Biochemist: This site on a bacterial peptidase C39 domain-containing protein mixes greasy side chains with charged ones. How does a minibinder cover the first kind without stranding the second away from water?

The target is: MLLNKVPFYPQEDYQCGPASLAGVMNYWGVDIKPEDIAKEIYSSSARGTLDIDMLIYANKKGFHARQYAGNWEDLKTKIDGGYPLIVLVDYGFFVYRADHFMVVVGYNEDGVTVNSGKTGHAFIEKEKFLRSWGKANYWTLFIKK

The starting binder is: MRYALRLLRRDGTPVPDAEIVLSPERFARYRAVLREEGLDPDDPASWDRIGLHSEFRVELVEV

Predicted structure:
Amino acid sequence: MLLNKVPFYPQEDYQCGPASLAGVMNYWGVDIKPEDIAKEIYSSSARGTLDIDMLIYANKKGFHARQYAGNWEDLKTKIDGGYPLIVLVDYGFFVYRADHFMVVVGYNEDGVTVNSGKTGHAFIEKEKFLRSWGKANYWTLFIKK
Amino acid sequence: MRYALRLLRRDGTPVPDAEIVLSPERFARYRAVLREEGLDPDDPASWDRIGLHSEFRVELVEV
């Protein structure tokens, strides 16, 4: 299943939150650029965007937004229903954390298709995805109009 | 002991479904961000400062 109408906004790692929001908001018909989002919610102290500011921004723009701990069945249900998901993954090891926001735009039995960093429609194997998502406690942000 | 960040409107009414439950690791990260901004993470008012650059208020709550 692939939601091919979710635009991809390539960004440096520190701007992945604004790029993810821009992709989903444009999918729902709100014309906004990641640069404009970053002006409001990028934090140099956080070296990125705090997840509470993602929720604040979505509400400010009039979206229904809910943050929760997701799972594979929920992800499939949401994508099948036409809802891309913003997820947080942790690519770190041992005590090092490397949190990253990205947009899940598709899936198959072997994994997910994501818009992430500088790569649109990147494929991530299911086991790898679930591991990195699990390190971020399956952090998921659902946004709809 | 678990904490959450709750989103409020400027008039104090809660925004429905707008809550983030913090894992211990994420709670520690938020405390570090507050310290980097020169705020005391043990002062409840510091947590509202996260949202003062927006139209919303942020409240740290125990859940």

Structural biologist: We can ask that edit by edit. All the structures and binding effects here are computed, not measured.

Biochemist: The first mutant carries L5Y, A18V and R26A. Binder L5 touches target I52, A18 touches target L55, and R26 forms a salt bridge with target D51. True or false: predicted binding changes very little.

Structural biologist: False; it deteriorates sharply, and no reliable pose emerges. Crowding the strand's contacts or losing the salt bridge could each be responsible. The starting design remains the current lead.

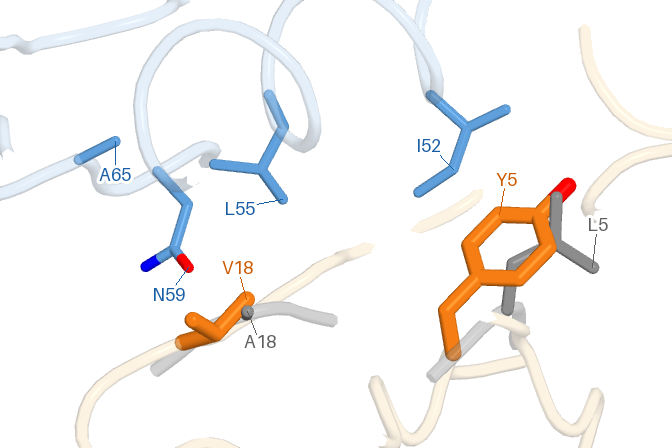
A18V and L5Y near target I52, L55, N59 and A65, with old side chains gray, new ones orange and target residues blue. Only one of the repeated predictions is pictured each time, with dashes for its possible hydrogen bonds; the text counts only contacts that most of the models share.

Biochemist: Binder E36, in the helix, rests against target S45. Should E36D be considered a gain-of-binding variant?

Structural biologist: No, predicted binding is neutral. The shorter acid keeps that contact and adds a hydrogen bond to the serine, perhaps worth little in competition with water. We keep E36.

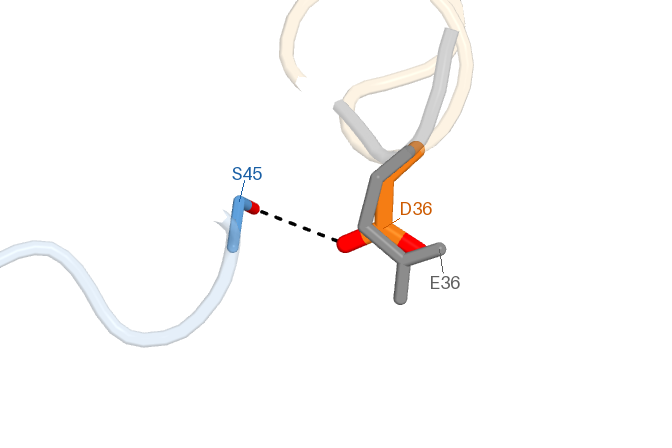
E36D beside target S45.

Biochemist: Binder H53, in a loop, only grazes target E40 and D53. Is H53F going to bind worse?

Structural biologist: No, far better, by prediction. The phenyl ring lies against target E40, I41, I56, Y57 and K60. It probably buries their nonpolar surfaces, including the carbon stems of the charged residues, better than polar histidine can. This becomes the current lead.

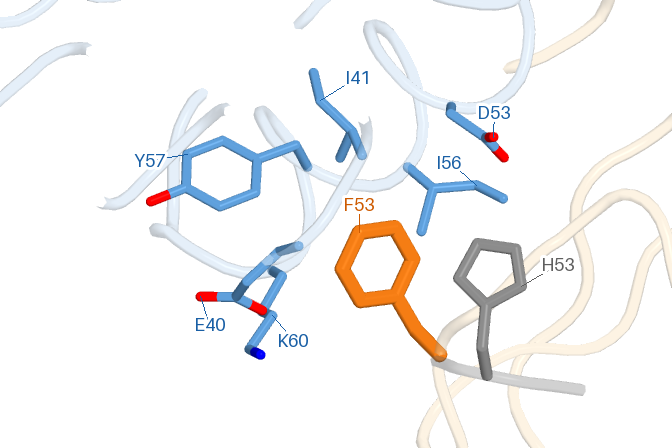
H53F among target E40, I41, D53, I56, Y57 and K60.

Biochemist: Next come R9Y, D17E and F56Y. Binder R9 has no steady partner, D17 touches target R66, and F56 meets target I56, N59 and K60. True or false: predicted binding hardly moves.

Structural biologist: False; it falls steeply. Without a trustworthy pose, I cannot single out an edit, and none is kept.

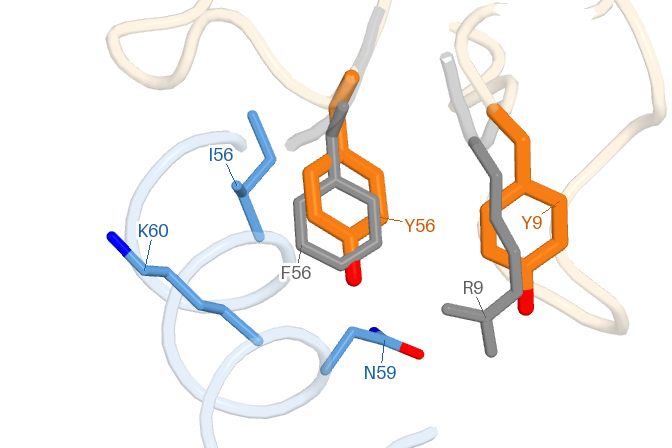
F56Y and R9Y, with target I56, N59 and K60.

Biochemist: Now F56Y comes with E37K and S54P. Binder E37 touches target S45, while loop residue S54 has no steady contact. Is this a gain-of-binding variant?

Structural biologist: Yes, it gains predicted binding and becomes the current lead. Binder K37 still touches the serine, P54 makes no lasting contact, and Y56 hydrogen-bonds to the target K60 backbone. Binder I50 now meets target L50, while binder L52 reaches target S43 and hydrogen-bonds through its backbone to target D53. Proline may steady that loop, but the edits share the credit.

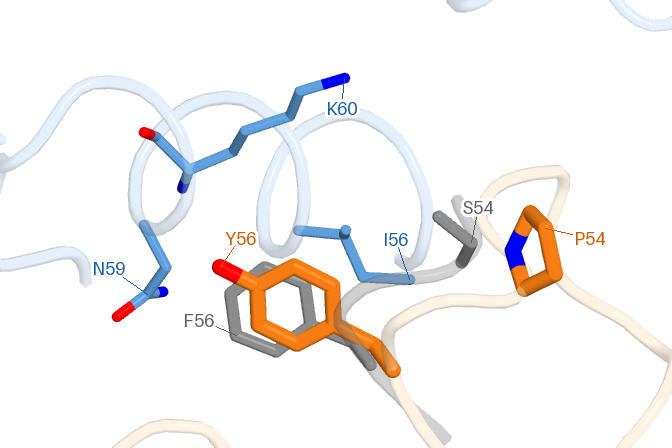
F56Y and S54P, with target I56, N59 and K60.

Biochemist: Binder D17 sits against target R66. Will D17Y bind worse?

Structural biologist: Yes, far worse in the prediction. Tyrosine merely brushes target A65 and R66, and binder Y56 loses its hydrogen bond. A small acid may suit this arginine's surroundings better than a bulky ring.

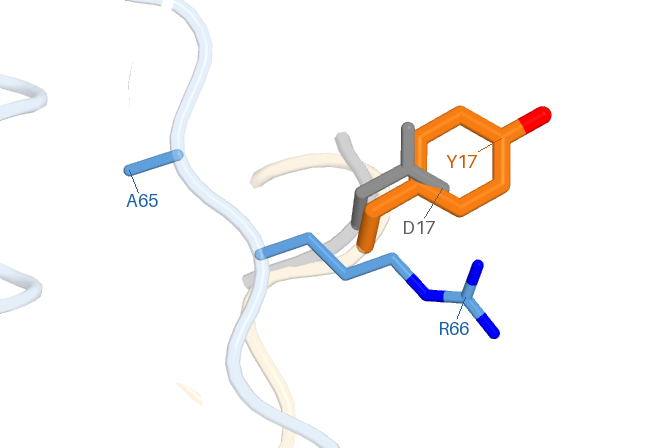
D17Y near target A65 and R66.

Biochemist: Take R29A, F53P and Y56L. Binder R29 has no steady partner, F53 fills its patch around target I41 and Y57, and Y56 contacts target I56 and K60. True or false: little changes in predicted binding.

Structural biologist: False; it drops heavily. A29 stays out of contact, proline misses target E40, Y57 and K60, and leucine keeps only target I56. Small gains elsewhere apparently cannot replace the rings.

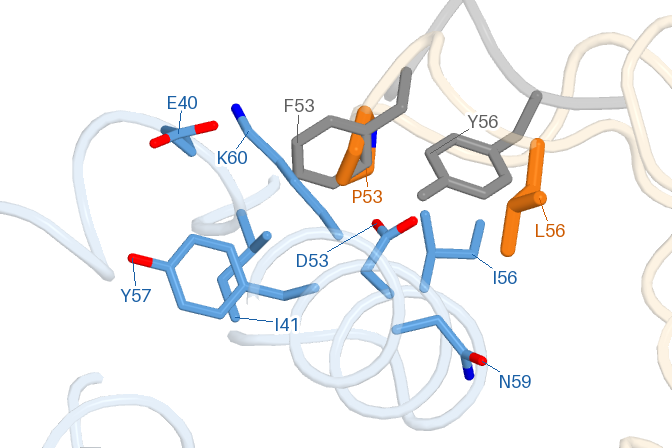
F53P and Y56L, with target I41, I56, Y57 and K60.

Biochemist: What about L7R, Y30H and L52F? Binder L7 touches target I56 and N59. Y30 covers target L50, D51 and I52, hydrogen-bonding to the latter two. Binder L52 meets target I41, S43 and D53. Does binding gain?

Structural biologist: No, the predicted loss is large, with no dependable pose. Putting charge beside an isoleucine and shortening the tyrosine are both plausible causes.

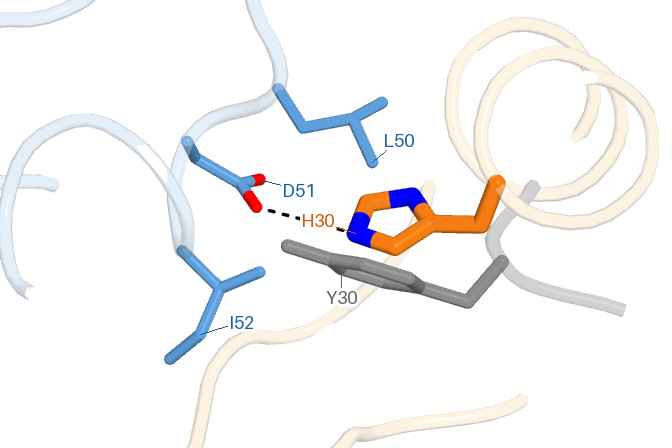
Y30H beside target L50, D51 and I52.

Biochemist: Suppose L52F comes with F53A and Y56G, replacing the rings that flank target K60. Is that going to bind worse?

Structural biologist: Yes, much worse, as modelled. Binder F52 reaches target I56, Y57 and K60, taking over part of the vacated patch, but A53 and G56 make no steady contact. The neighboring ring seems unable to compensate.

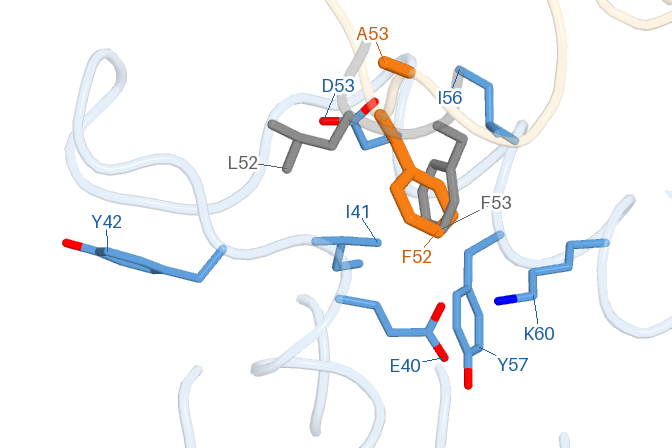
L52F and F53A, with target E40, I41, I56, Y57 and K60.

Biochemist: Y56F alone removes the hydroxyl from the binder residue that hydrogen-bonds to the target K60 backbone. True or false: predicted binding changes very little.

Structural biologist: True. Phenylalanine touches target I56, N59 and K60, so the hydrogen bond looks dispensable. That suggests the earlier gain owes more to E37K, S54P or both. The current lead keeps Y56.

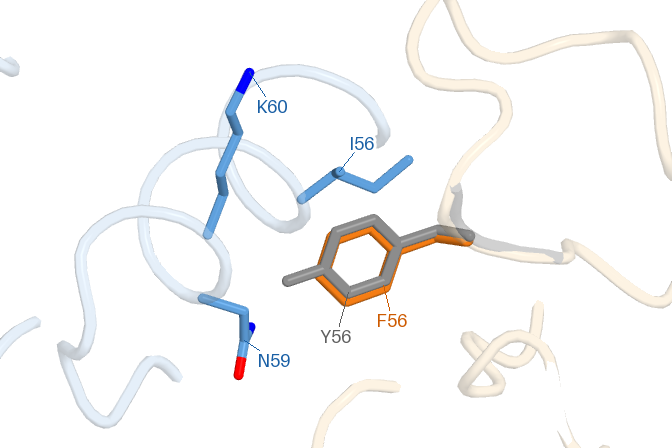
Y56F beside target I56, N59 and K60.

Biochemist: D17W, R26I and K37W replace the binder's partners for target R66, D51 and S45, respectively. Should we expect a gain?

Structural biologist: No, a large predicted loss. W17 spreads over target L55, I56, N59 and R66, I26 touches target L88, and W37 hydrogen-bonds to target S45. But the salt bridge goes, as do contacts from binder L5, V33 and L52. The added bulk may disturb the existing fit.

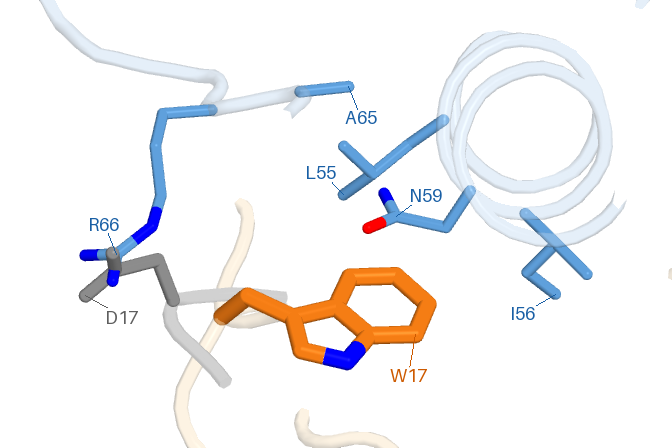
D17W among target L55, I56, N59, A65 and R66.

Biochemist: R26M, L52N and F53E alter that same salt-bridging arginine and the binder's loop residues over target I41. Will binding be worse?

Structural biologist: Yes, plainly worse in the prediction. M26 and N52 only skim the target. E53 pairs with target K60 but sits near the like-charged target E40, and binder E55 loses its own bridge to that lysine. The new ion pair seems poor payment for all this.

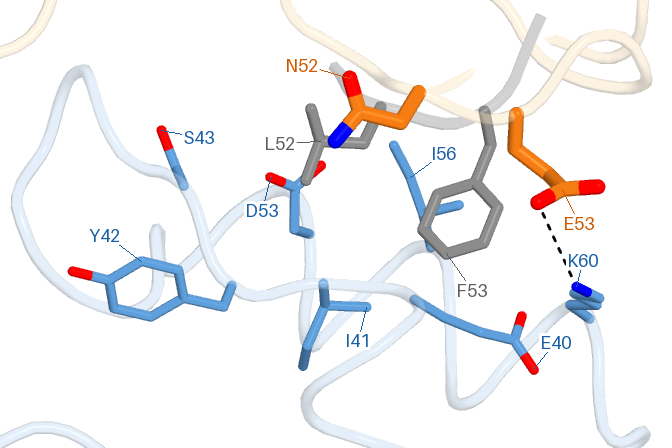
F53E and L52N, with target E40, I41, D53, I56 and K60.

Biochemist: Consider V33W, E55D and Y56I. Binder V33 touches target S45, A46 and L50, E55 pairs with target K60, and Y56 lies against target I56 and K60. True or false: predicted binding holds about steady.

Structural biologist: False; it deteriorates greatly. W33 and D55 keep their partners, but the new isoleucine loses target K60. Binder residues 36 and 37 also leave target S45, and D17 leaves target R66. Tryptophan might prop the helix away, though losing the ring at 56 could matter too.

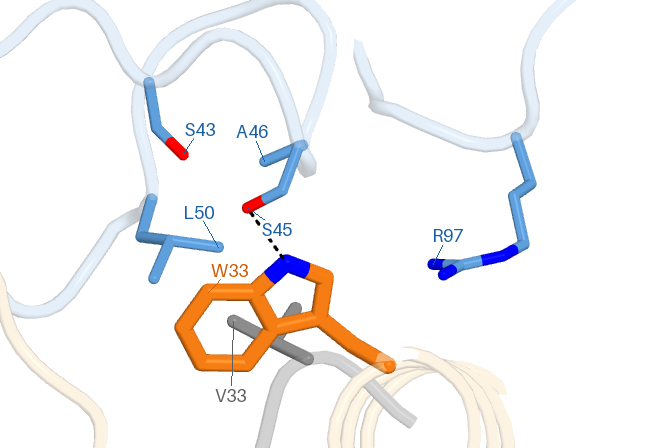
V33W near target S45, A46 and L50.

Biochemist: Y30V changes only the binder tyrosine over target L50, D51 and I52. Is it a gain-of-binding variant?

Structural biologist: No, it loses a great deal of predicted binding. Valine makes no steady contact. Tyrosine probably suits this mixed spot because it both covers nonpolar surface and hydrogen-bonds to target D51 and the I52 backbone.

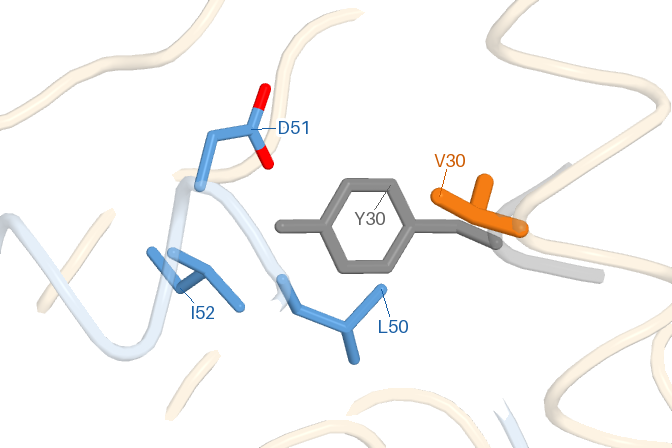
Y30V beside target L50, D51 and I52.

Biochemist: Now V15N, G51R and F53E. Binder V15 grazes target N59, G51 grazes target D53, and F53 occupies its patch by target Y57. Is this mutant going to bind worse?

Structural biologist: Yes, far worse, and in a different predicted pose. N15 has no steady partner, R51 pairs with target D99, and E53 lies against target C16, H100 and F101. Charging the loop may spoil its original fit, and the new contacts do not compensate.

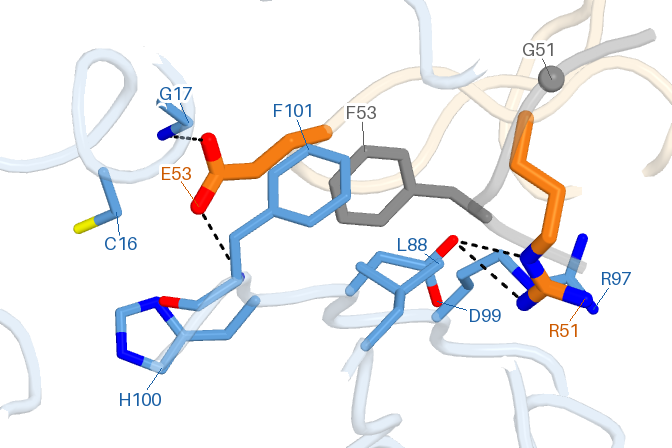
F53E and G51R near target C16, D99, H100 and F101, with the old binder overlaid on the new pose.

Biochemist: L7I, V21K and K37R change the binder's contacts with target I56 and N59, its slight touch on target Q67, and its contact with target S45, respectively. True or false: predicted binding barely changes.

Structural biologist: False; it falls sharply and the pose shifts. I7 touches target I52 and I56, K21 has no steady partner, and R37 hydrogen-bonds to target S43. Binder A18, V33 and F53 each lose contact with a partner. Which edit drives the shift is unclear.

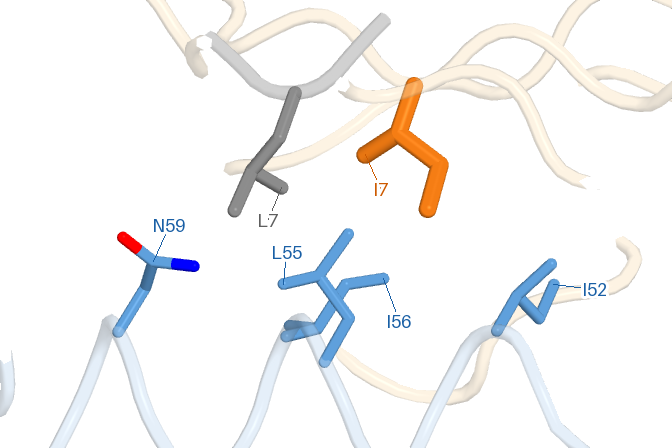
L7I among target I52, L55, I56 and N59.

Biochemist: Binder E25, in the helix, just brushes target N137. Does E25D gain binding?

Structural biologist: No, it is predicted to be neutral. Aspartate forms a salt bridge with target R97, but at the interface's edge that may barely repay the loss of hydration. We keep E25.

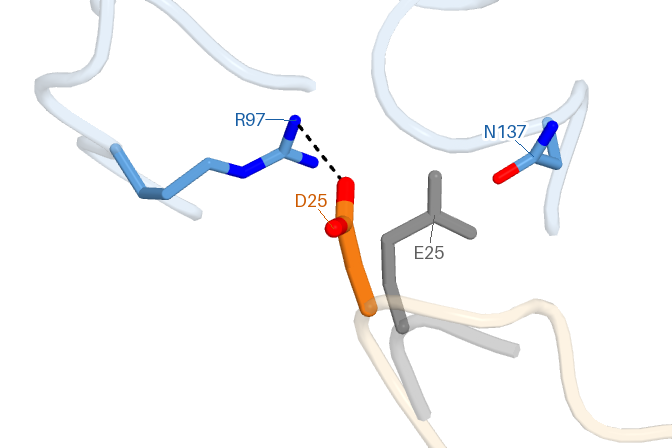
E25D near target R97 and N137.

Biochemist: V21Y, R26Q and V33R replace the binder's light contact with target Q67, its bridge to target D51, and its cover for target A46 and L50. Will binding be worse?

Structural biologist: Yes, much worse by prediction, with the binder sitting elsewhere. Y21 meets target H121, Q26 hydrogen-bonds to target F123 and E125, and R33 pairs with target D110. Losing both a salt bridge and a nonpolar contact plausibly undermines the original pose.

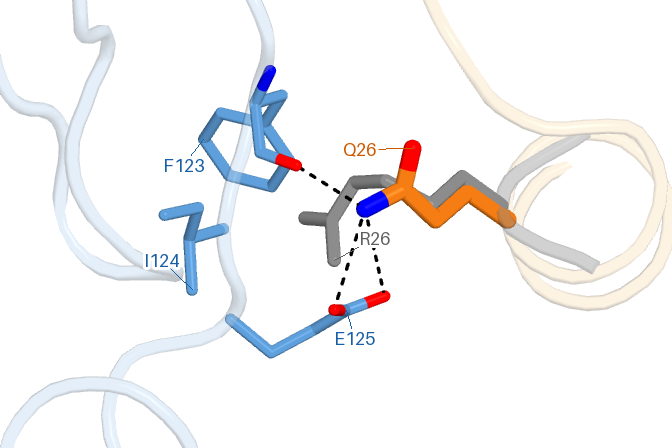
R26Q near target F123, I124 and E125, with the old binder overlaid on the new pose.

Biochemist: Which design comes out best overall?

Structural biologist: The current lead, carrying E37K, H53F, S54P and F56Y. It has a confidently modelled interface and far better predicted binding than the start.

Its sequence is: MRYALRLLRRDGTPVPDAEIVLSPERFARYRAVLREKGLDPDDPASWDRIGLFPEYRVELVEV

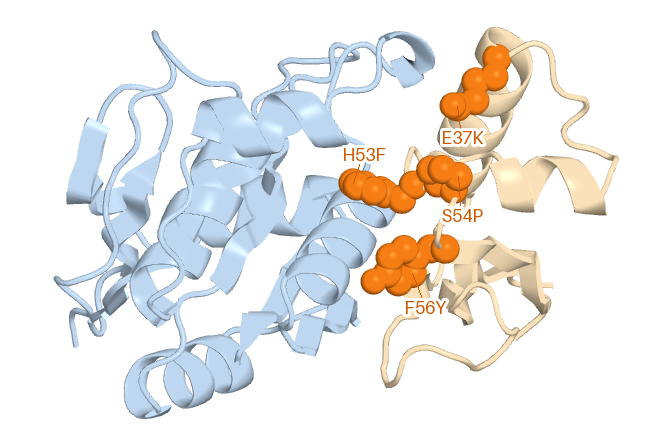
The whole final complex, with the target pale blue, the binder pale orange and side chains that differ from the start as orange spheres.

Biochemist: So what does this target want from a binder?

Structural biologist: The predictions favor phenylalanine at binder 53 against target I41, I56 and Y57, tyrosine at 30 by target D51 and I52, and a small acid at 17 beside target R66. Single edits support each choice. At binder 56, phenylalanine and tyrosine serve about equally.

Less certainly, they favor keeping binder R26 paired with target D51, K37 and P54 together, and modest nonpolar side chains at 5, 7, 18, 33 and 52. Binder I20 and V58 also cover target I52, though neither is varied.

They argue against shrinking the rings, putting charge at binder 53 or adding bulk at 17. Extra polar contacts at the rim bring no clear predicted gain.